This site on a bacterial HEPN domain-containing protein poses a problem of mixed chemistry. Its helices and a neighbouring loop place aromatic and aliphatic side chains beside charges of both signs, so a binder has to cover oily surface without leaving a buried charge unpaired.

Target sequence: MKEDDIRILIQYRMEQADTALADAKFLIDGQRSPQSIVNRSYYAMFYAALALLQCQTKTPSKHTGVISLFDTEFVLKGVFPKELSKNFHKAFELRQKSDYRVMKKISAEQALDTWRKAREFVVALKNHVPP

The binder is a nanobody, with the starting sequence: EVQLVESGGGLVQAGGSLRLFCAASGFTVSSYSMAWLRQAPGKRREWVALIYTDGIIDYADSVKDRFTISRDNAKNTVSLQMNSLKPEDTAIYFCARFGPGVPTLWGQGTQVTVSS

Predicted structure:
Amino acid sequence: MKEDDIRILIQYRMEQADTALADAKFLIDGQRSPQSIVNRSYYAMFYAALALLQCQTKTPSKHTGVISLFDTEFVLKGVFPKELSKNFHKAFELRQKSDYRVMKKISAEQALDTWRKAREFVVALKNHVPP
Amino acid sequence: EVQLVESGGGLVQAGGSLRLFCAASGFTVSSYSMAWLRQAPGKRREWVALIYTDGIIDYADSVKDRFTISRDNAKNTVSLQMNSLKPEDTAIYFCARFGPGVPTLWGQGTQVTVSS
């Protein structure tokens, strides 16, 4: 893949991350479903992580692959603090529980916290992407 | 003029199916987040199904696995397939365009009545 094509894809993924954060904020401001807020917040982190992996020409096919490679390629190598990995895993876990709604409901407080952590995550990963 | 027009509502027996359509004019449905909402008599309007610009979909718990939202970019429409309908699904159903920095646009609604 040409360098320009990779750069365009990275930019697109970061735009998806921004859009997902903005969607989550819209849902927060409208006092909408905590489950939807967590889902959009998780996708913001997912898209940002995917953008970094695409810088390395990695294209994992599963969500767990994205999370695992983010950990091994960046967090374990000291590129990002362990807190970012913890926040990413927590968002994924909360998203899974929302798919199994019978177990327990996500609180508005948990949803807001997830969004704040997703915003921090996206900012950190964007600062790592070269111009 | 930006406009949303809902159709496909009607009277259906419990357990039946119905498909709603939302025709958009003045904008492209794929460029915005779209949703179906409903309002039963004397109740607050509730979000039923959302489809975001990236194609990710959210459903309210009460309709999950029974309703399917979809987007037809060629026809510039959003639809809601409603299966296994219950009397509790009786409401006016609205199509909406939403998003950050975008005024929410609503259609006029289409009545769905589910008889027991």
């Amino acid at each position: 893949m040409k360098e320009d094509d990779i750069r365009i894809l990275i930019q697109y993924r970061m735009e998806q991350a921004d859009t997902a954060l903005a969607d989550a904020k819209f849902l927060i401001d409208g006092q909408r479903s905590p489950q939807s807020i967590v889902n959009r917040s998780y996708y913001a982190m997912f898209y940002a992580a995917l953008a970094l992996l695409q810088c390395q020409t990695k294209t994992p096919s599963k969500h767990t692959g994205v999370i695992s490679l983010f950990d091994t390629e960046f967090v374990l190598k000291g590129v990002f603090p362990k807190e970012l990995s913890k926040n990413f895993h927590k968002a994924f876990e909360l998203r899974q529980k929302s798919d199994y709604r019978v177990m327990k409901k996500i609180s508005a407080e948990q949803a807001l916290d997830t969004w704040r952590k997703a915003r921090e995550f996206v900012v950190a990963l964007k600062n790592h992407v070269p111009p | 003029e930006v406009q949303l027009v809902e159709s496909g509502g009607g009277l259906v027996q419990a357990g039946g199916s119905l498909r709603l359509f939302c025709a958009a004019s003045g904008f492209t449905v794929s460029s915005y987040s779209m949703a179906w909402l409903r309002q039963a008599p004397g109740k607050r309007r509730e979000w039923v199904a959302l489809i975001y610009t990236d194609g990710i979909i959210d459903y309210a718990d009460s309709v999950k696995d029974r309703f399917t939202i979809s987007r037809d970019n060629a026809k510039n429409t959003v639809s809601l397939q409603m299966n296994s309908l219950k009397p509790e699904d009786t409401a006016i159903y609205f199509c909406a365009r939403f998003g950050p920095g975008v005024p929410t646009l609503w259609g006029q609604g289409t009545q769905v009545t589910v008889s027991s």

Numbering runs sequentially along each chain, not by an antibody scheme. All structures and effects on binding here are a model's predictions, plausible perhaps, but never measured.

At the start, the binder's CDR2 loop meets target D23, S36, N39, R40, Y43 and Y47, its CDR3 loop meets A22 and F26, and its framework reaches R32. Each step makes replacements in the binder's parent sequence, meaning the best design so far.

## Step 1: Y52F/I56G/F98R

Binder Y52 lies against target D23 and R40, I56 against target Y43, and F98 against target F26. What does Y52F/I56G/F98R do?

Prediction: The variant is more likely to bind, by the model, and becomes the parent sequence. The binder shifts. F52 keeps the tyrosine's partners and adds target L27, G56 only grazes R40, and R98 still lies on F26. Binder L50 gains target F26, D58 gains L27 but loses its hydrogen bond to N39, W47 trades packing for a backbone hydrogen bond with R32, and P100 leaves A22. Better coverage of target F26 and L27 may explain the gain, but no single replacement can be credited.

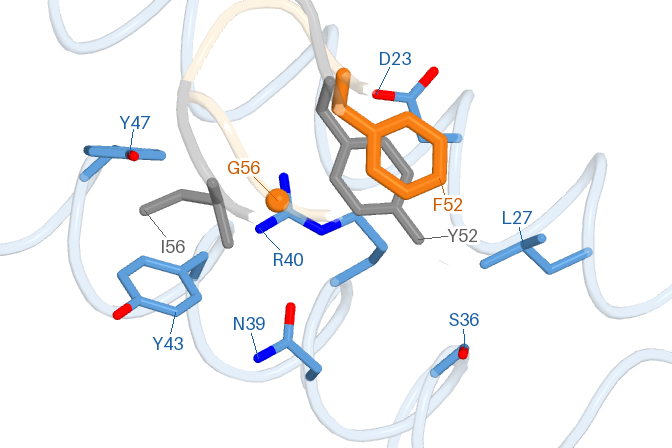
Y52F and I56G near target D23, L27, R40 and Y43, with old side chains gray, new ones orange and target residues blue. Here and below, any dashes link polar atoms that lie close in one sampled model; the text goes by what most predictions agree on, which may be fewer bonds.

## Step 2: F52R

Binder F52, in CDR2, sits among target D23, L27 and R40. How does arginine fare there?

Prediction: By the model, binding is far less likely, and the parent sequence stays. No reliable placement emerges. Arginine could pair with target D23, but it probably suffers from being near R40 and from lacking a ring to cover L27.

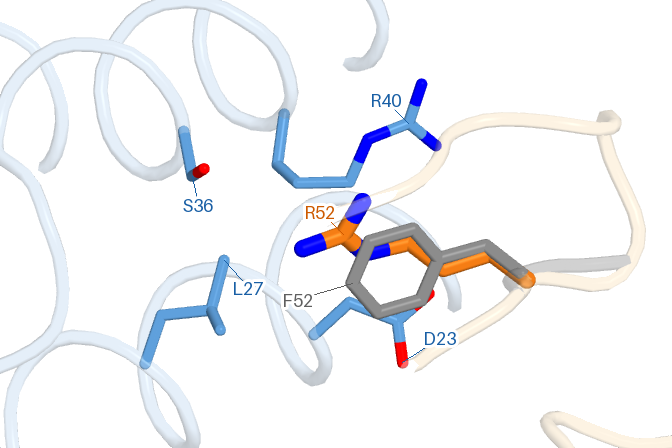
F52R overlaid on the parent's pose, beside target D23, L27 and R40.

## Step 3: S33G

Binder S33, in CDR1, just brushes target D23. What happens when S33G removes its side chain?

Prediction: The model finds this design more likely to bind, so S33G joins the parent sequence. G33 has no consistent target contact, but binder P100 regains target A22. The benefit may be indirect, with glycine giving nearby loops room to settle.

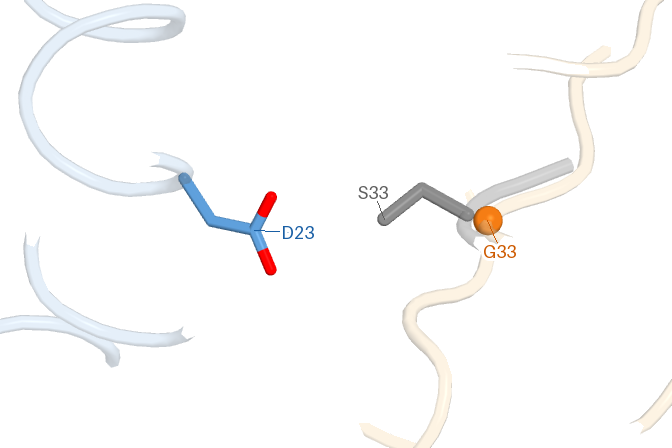
S33G beside target D23.

## Step 4: G56I/R98Y/P100A

Binder G56 grazes target R40. In CDR3, R98 now forms a salt bridge with target D23 while lying on F26, and P100 rests on target T19 and A22. What follows from G56I/R98Y/P100A?

Prediction: This variant is far less likely to bind, by the model, and is dropped. Its position on the target is uncertain. Losing the salt bridge is a plausible cause, though the other replacements may contribute.

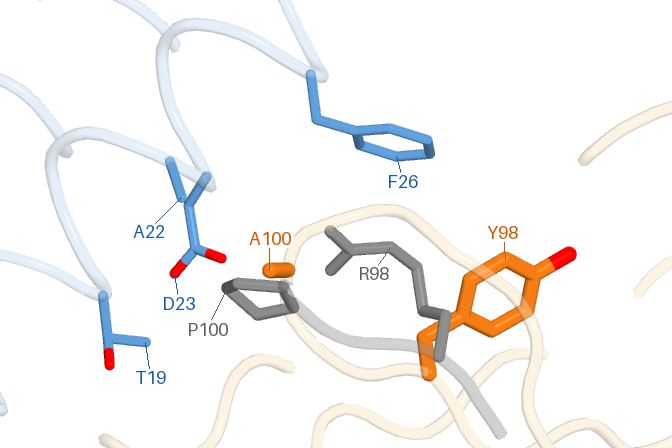
P100A and R98Y with target T19, A22, D23 and F26.

## Step 5: F52L/D58I/Y59M

Binder F52 contacts target D23, L27 and R40. Binder D58 touches target L27, pairs with R32 and hydrogen-bonds to S36, while Y59 skims R32. How does F52L/D58I/Y59M compare?

Prediction: The model rates binding far less likely, so the parent sequence stands. No dependable complex is available to inspect. Isoleucine cannot make aspartate's polar bonds, and leucine may fill the ring's space poorly.

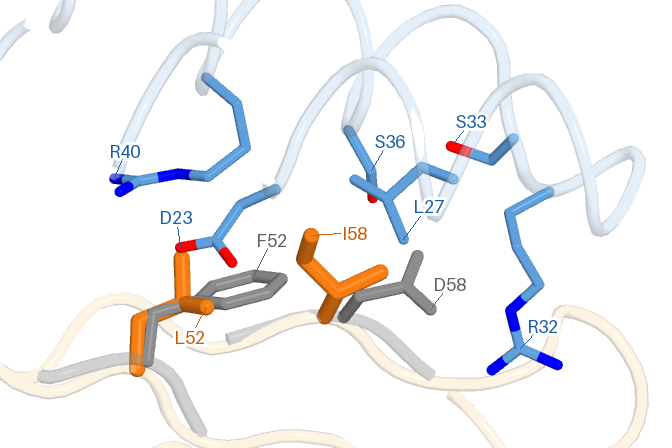
D58I and F52L overlaid on the parent's pose, near target L27, R32, S36 and R40.

## Step 6: L50D

Binder L50, in CDR2, leans on the ring of target F26. What is the effect of aspartate here?

Prediction: Binding becomes far less likely in the model, and L50D is discarded. The binder finds no clear position. The likely problem is that a carboxylate must shed water to lie against phenylalanine, which offers it no compensating partner.

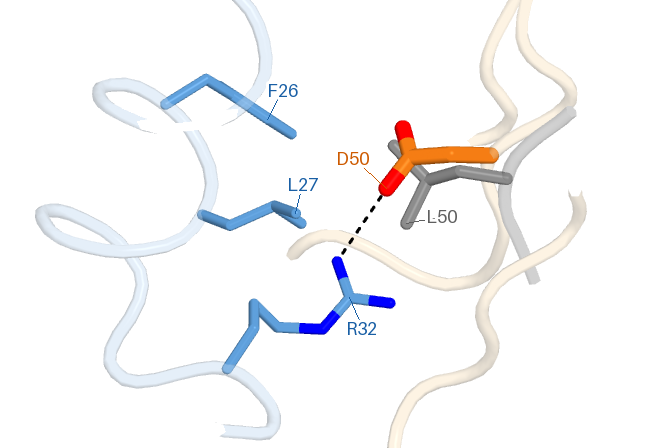
L50D with target F26, L27 and R32.

## Step 7: L50A/D54W/Y59Q

Binder D54 forms a salt bridge with target R40 and both touches and hydrogen-bonds to Y47. Binder L50 meets target F26, and Y59 skims R32. What does L50A/D54W/Y59Q bring?

Prediction: It is far less likely to bind, by the model, and is not kept. Its contacts are unresolved. Tryptophan cannot pair with the charge of target R40, and alanine would cover less of F26; either could matter.

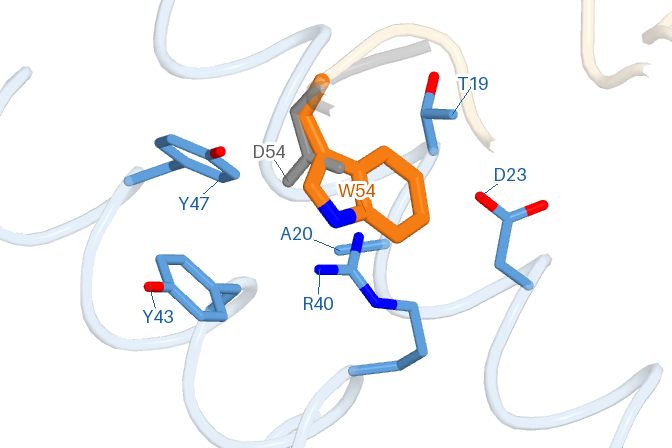
D54W overlaid on the parent's pose, near target R40, Y43 and Y47.

## Step 8: F52W

The ring of binder F52 lies against target D23, L27 and R40. How does the larger ring of tryptophan do?

Prediction: The model makes F52W far less likely to bind, so phenylalanine remains. No convincing arrangement appears. Being aromatic seems insufficient here, perhaps because the space is too tight for an indole.

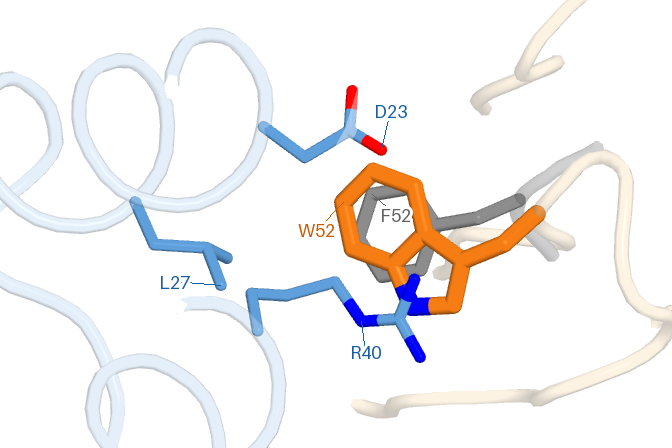
F52W among target D23, L27 and R40.

## Step 9: L50K/D58H/R98K

Binder L50 and R98 both touch target F26, with R98 also pairing with D23. Binder D58 engages target L27, R32 and S36. What comes of L50K/D58H/R98K?

Prediction: By the model, this combination is far less likely to bind, and the parent sequence holds. The model cannot place it with confidence. Lysine at 50 would bring charge to an oily contact, and histidine would forfeit the salt bridge to target R32.

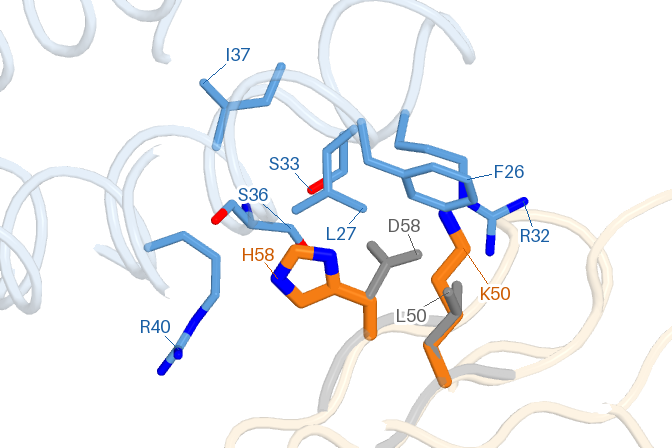
D58H and L50K overlaid on the parent's pose, near target F26, L27, R32 and S36.

## Step 10: G56A

Binder G56, in CDR2, makes only glancing contact with target R40. What does the added methyl of G56A do?

Prediction: The variant is about as likely to bind as before, by the model, and glycine stays. A56 lightly brushes target N39 and R40. There seems to be room for a methyl group, but little for it to gain.

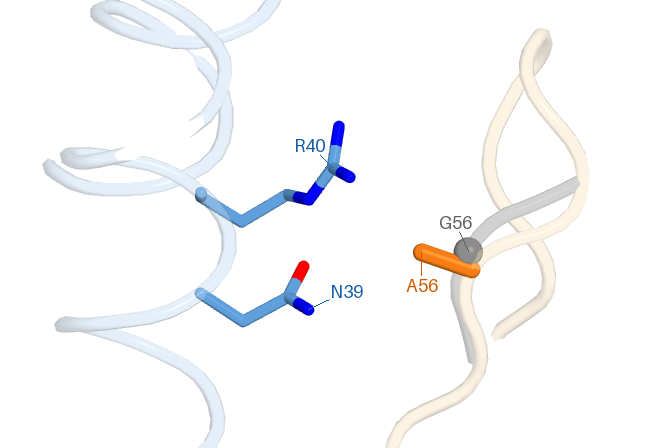
G56A beside target N39 and R40.

## Step 11: Y59L

Binder Y59, in CDR2, scarcely reaches target R32. How does leucine compare?

Prediction: The modelled likelihood of binding is essentially unchanged, and the parent sequence keeps tyrosine. L59 has the same faint contact with target R32, which suggests that the ring and hydroxyl add little to the interface.

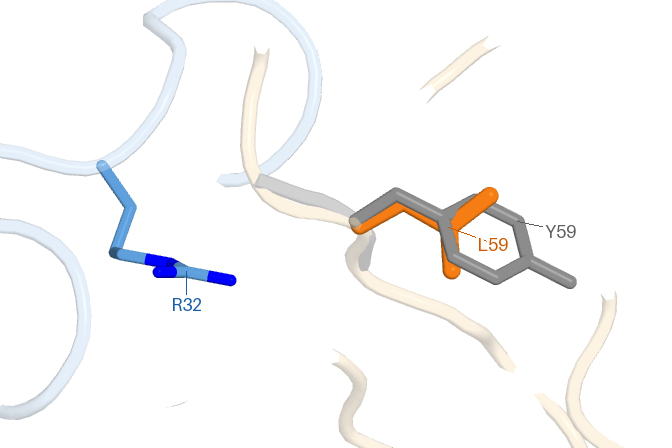
Y59L beside target R32.

## Step 12: L50Y/F52D/P100A

Binder L50 covers target F26, F52 meets target D23, L27 and R40, and P100 sits on target T19 and A22. Where does L50Y/F52D/P100A lead?

Prediction: The model judges it far less likely to bind, and it is set aside. No trustworthy geometry results. Aspartate at 52 removes the ring and could repel target D23, although its effect cannot be separated from the others.

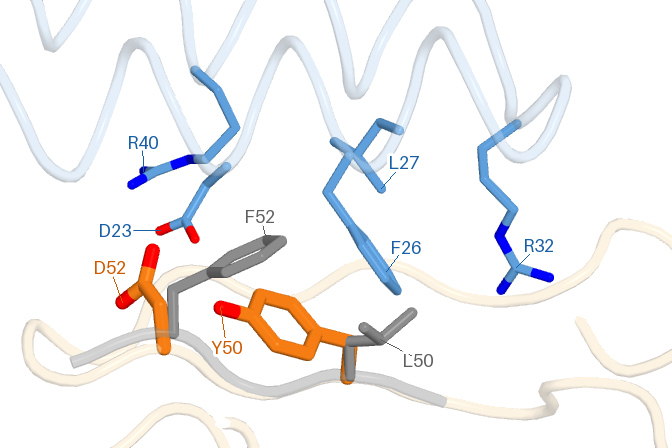
F52D and L50Y overlaid on the parent's pose, near target D23, F26, L27 and R40.

## Step 13: L50F/F52G/Y59K

Binder L50 touches target F26, F52 touches target D23, L27 and R40, and Y59 skims target R32. What happens with L50F/F52G/Y59K, which moves the phenyl ring from 52 to 50?

Prediction: Binding is far less likely, by the model, and the parent sequence is retained. The binder shifts, with F50 covering target D23, F26 and L27 and G52 grazing D23. Binder K59 and G33 gain backbone hydrogen bonds to target R32 and D23 respectively. However, binder W47 loses its bond to R32, and D54 parts from target Y47. The new contacts apparently cannot repay these losses and the missing ring at 52.

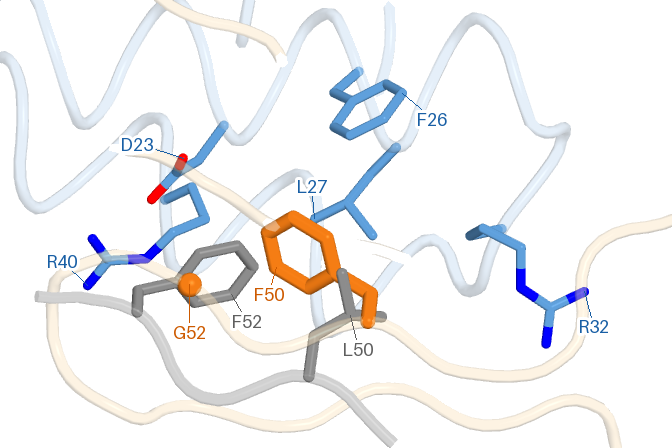
L50F and F52G with target D23, F26, L27 and R40.

## Step 14: D54Y/Y59N/R98K

Binder D54 holds target R40 and Y47, Y59 brushes target R32, and R98 engages target D23 and F26. How does D54Y/Y59N/R98K fare?

Prediction: The variant comes out far less likely to bind in the model and is dropped. With no settled placement, the cause is uncertain. Tyrosine gives up the charge facing target R40, and lysine may not reproduce arginine's geometry.

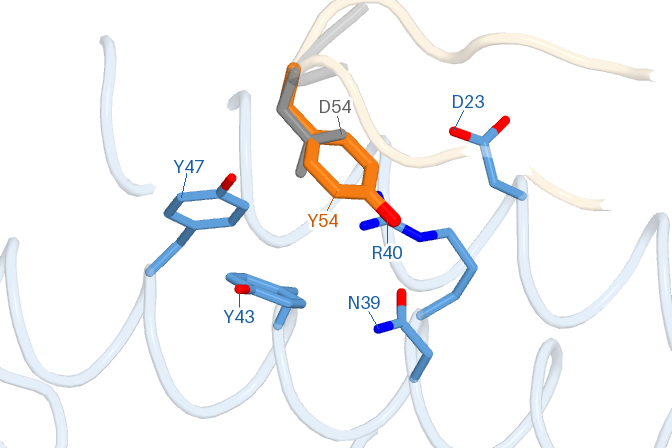
D54Y overlaid on the parent's pose, near target R40, Y43 and Y47.

## Step 15: F52Y/I57T/R98F

Binder F52 lies among target D23, L27 and R40, I57 grazes target S36, and R98 spans target D23 and F26. What does F52Y/I57T/R98F do?

Prediction: By the model, it is far less likely to bind, so nothing carries forward. Its contacts cannot be assigned. Reversing part of step 1 removes the salt bridge to target D23, which may hurt. Yet the starting design docks with Y52 and F98, so I57T or the glycines at 33 and 56 may also matter.

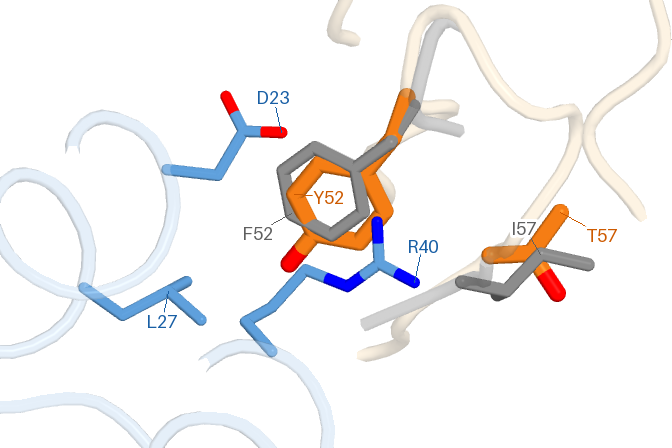
F52Y and I57T with target D23, L27 and R40.

## Step 16: I57V/D58P/R98K

Binder I57 brushes target S36, D58 bonds to target R32 and S36, and R98 pairs with target D23. What results from I57V/D58P/R98K?

Prediction: The model sees binding as far less likely, leaving the parent sequence in place. No well-defined complex emerges. Proline removes the carboxylate and may distort the backbone, but the milder replacements cannot be cleared.

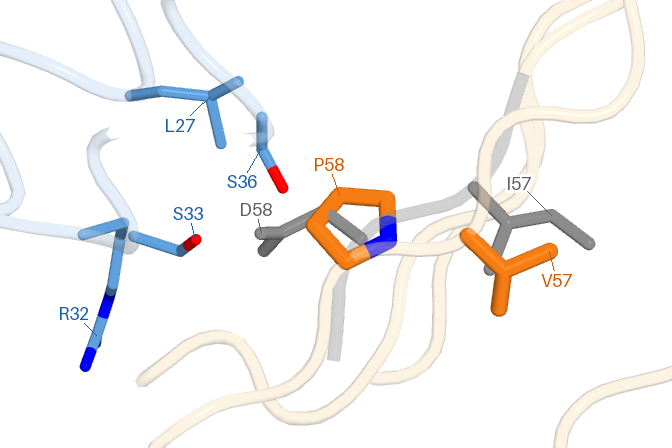
D58P and I57V with target L27, R32, S33 and S36.

## Step 17: T53G/R98Y/V102E

Binder T53 lightly touches target T19, R98 engages target D23 and F26, and V102 in CDR3 has no regular target partner. How does T53G/R98Y/V102E compare?

Prediction: It is far less likely to bind, by the model, and is not adopted. Y98 lies against target A22, D23 and F26 and hydrogen-bonds to D23, G53 grazes D23, and E102 finds no steady partner. Among other changes, binder L50 gains target L27 as D58 loses it, and W47 loses its backbone bond to R32. A neutral hydrogen bond may be a poor substitute for the salt bridge, though R98Y is not tested alone.

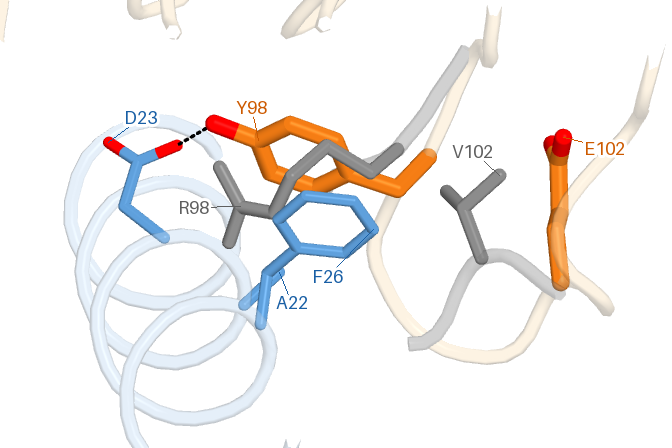
R98Y and V102E near target A22, D23 and F26, with the parent overlaid on the new pose.

## What the target wants

The best design is S33G/Y52F/I56G/F98R, from steps 1 and 3. By the model, it is far more likely to bind than the starting nanobody.

Final sequence: EVQLVESGGGLVQAGGSLRLFCAASGFTVSSYGMAWLRQAPGKRREWVALIFTDGGIDYADSVKDRFTISRDNAKNTVSLQMNSLKPEDTAIYFCARRGPGVPTLWGQGTQVTVSS

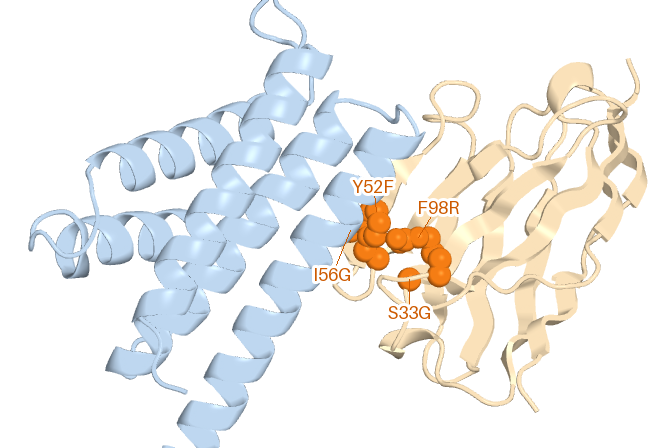
The whole final complex, with the target pale blue, the binder pale orange and side chains that differ from the start as orange spheres.

The predictions favor a nonpolar centre bordered by matched charges. Binder W47 and L50 cover target F26, F52 fits against target D23, L27 and R40, and P100 rests on target T19 and A22. Around them, binder D54 pairs with target R40 and hydrogen-bonds to Y47, D58 pairs with target R32 and hydrogen-bonds to S36, and R98 pairs with target D23. These charged positions change only alongside others, so their individual importance is inferred.

Single replacements give the clearest advice. The model prefers glycine to serine at binder position 33, and strongly disfavors aspartate at 50 and arginine or tryptophan at 52. Alanine at 56 and leucine at 59 are tolerated without benefit. Overall, the predictions favor keeping a nonpolar side chain at 50, a phenyl ring at 52, acids at 54 and 58 and arginine at 98, while avoiding new charge in the nonpolar centre.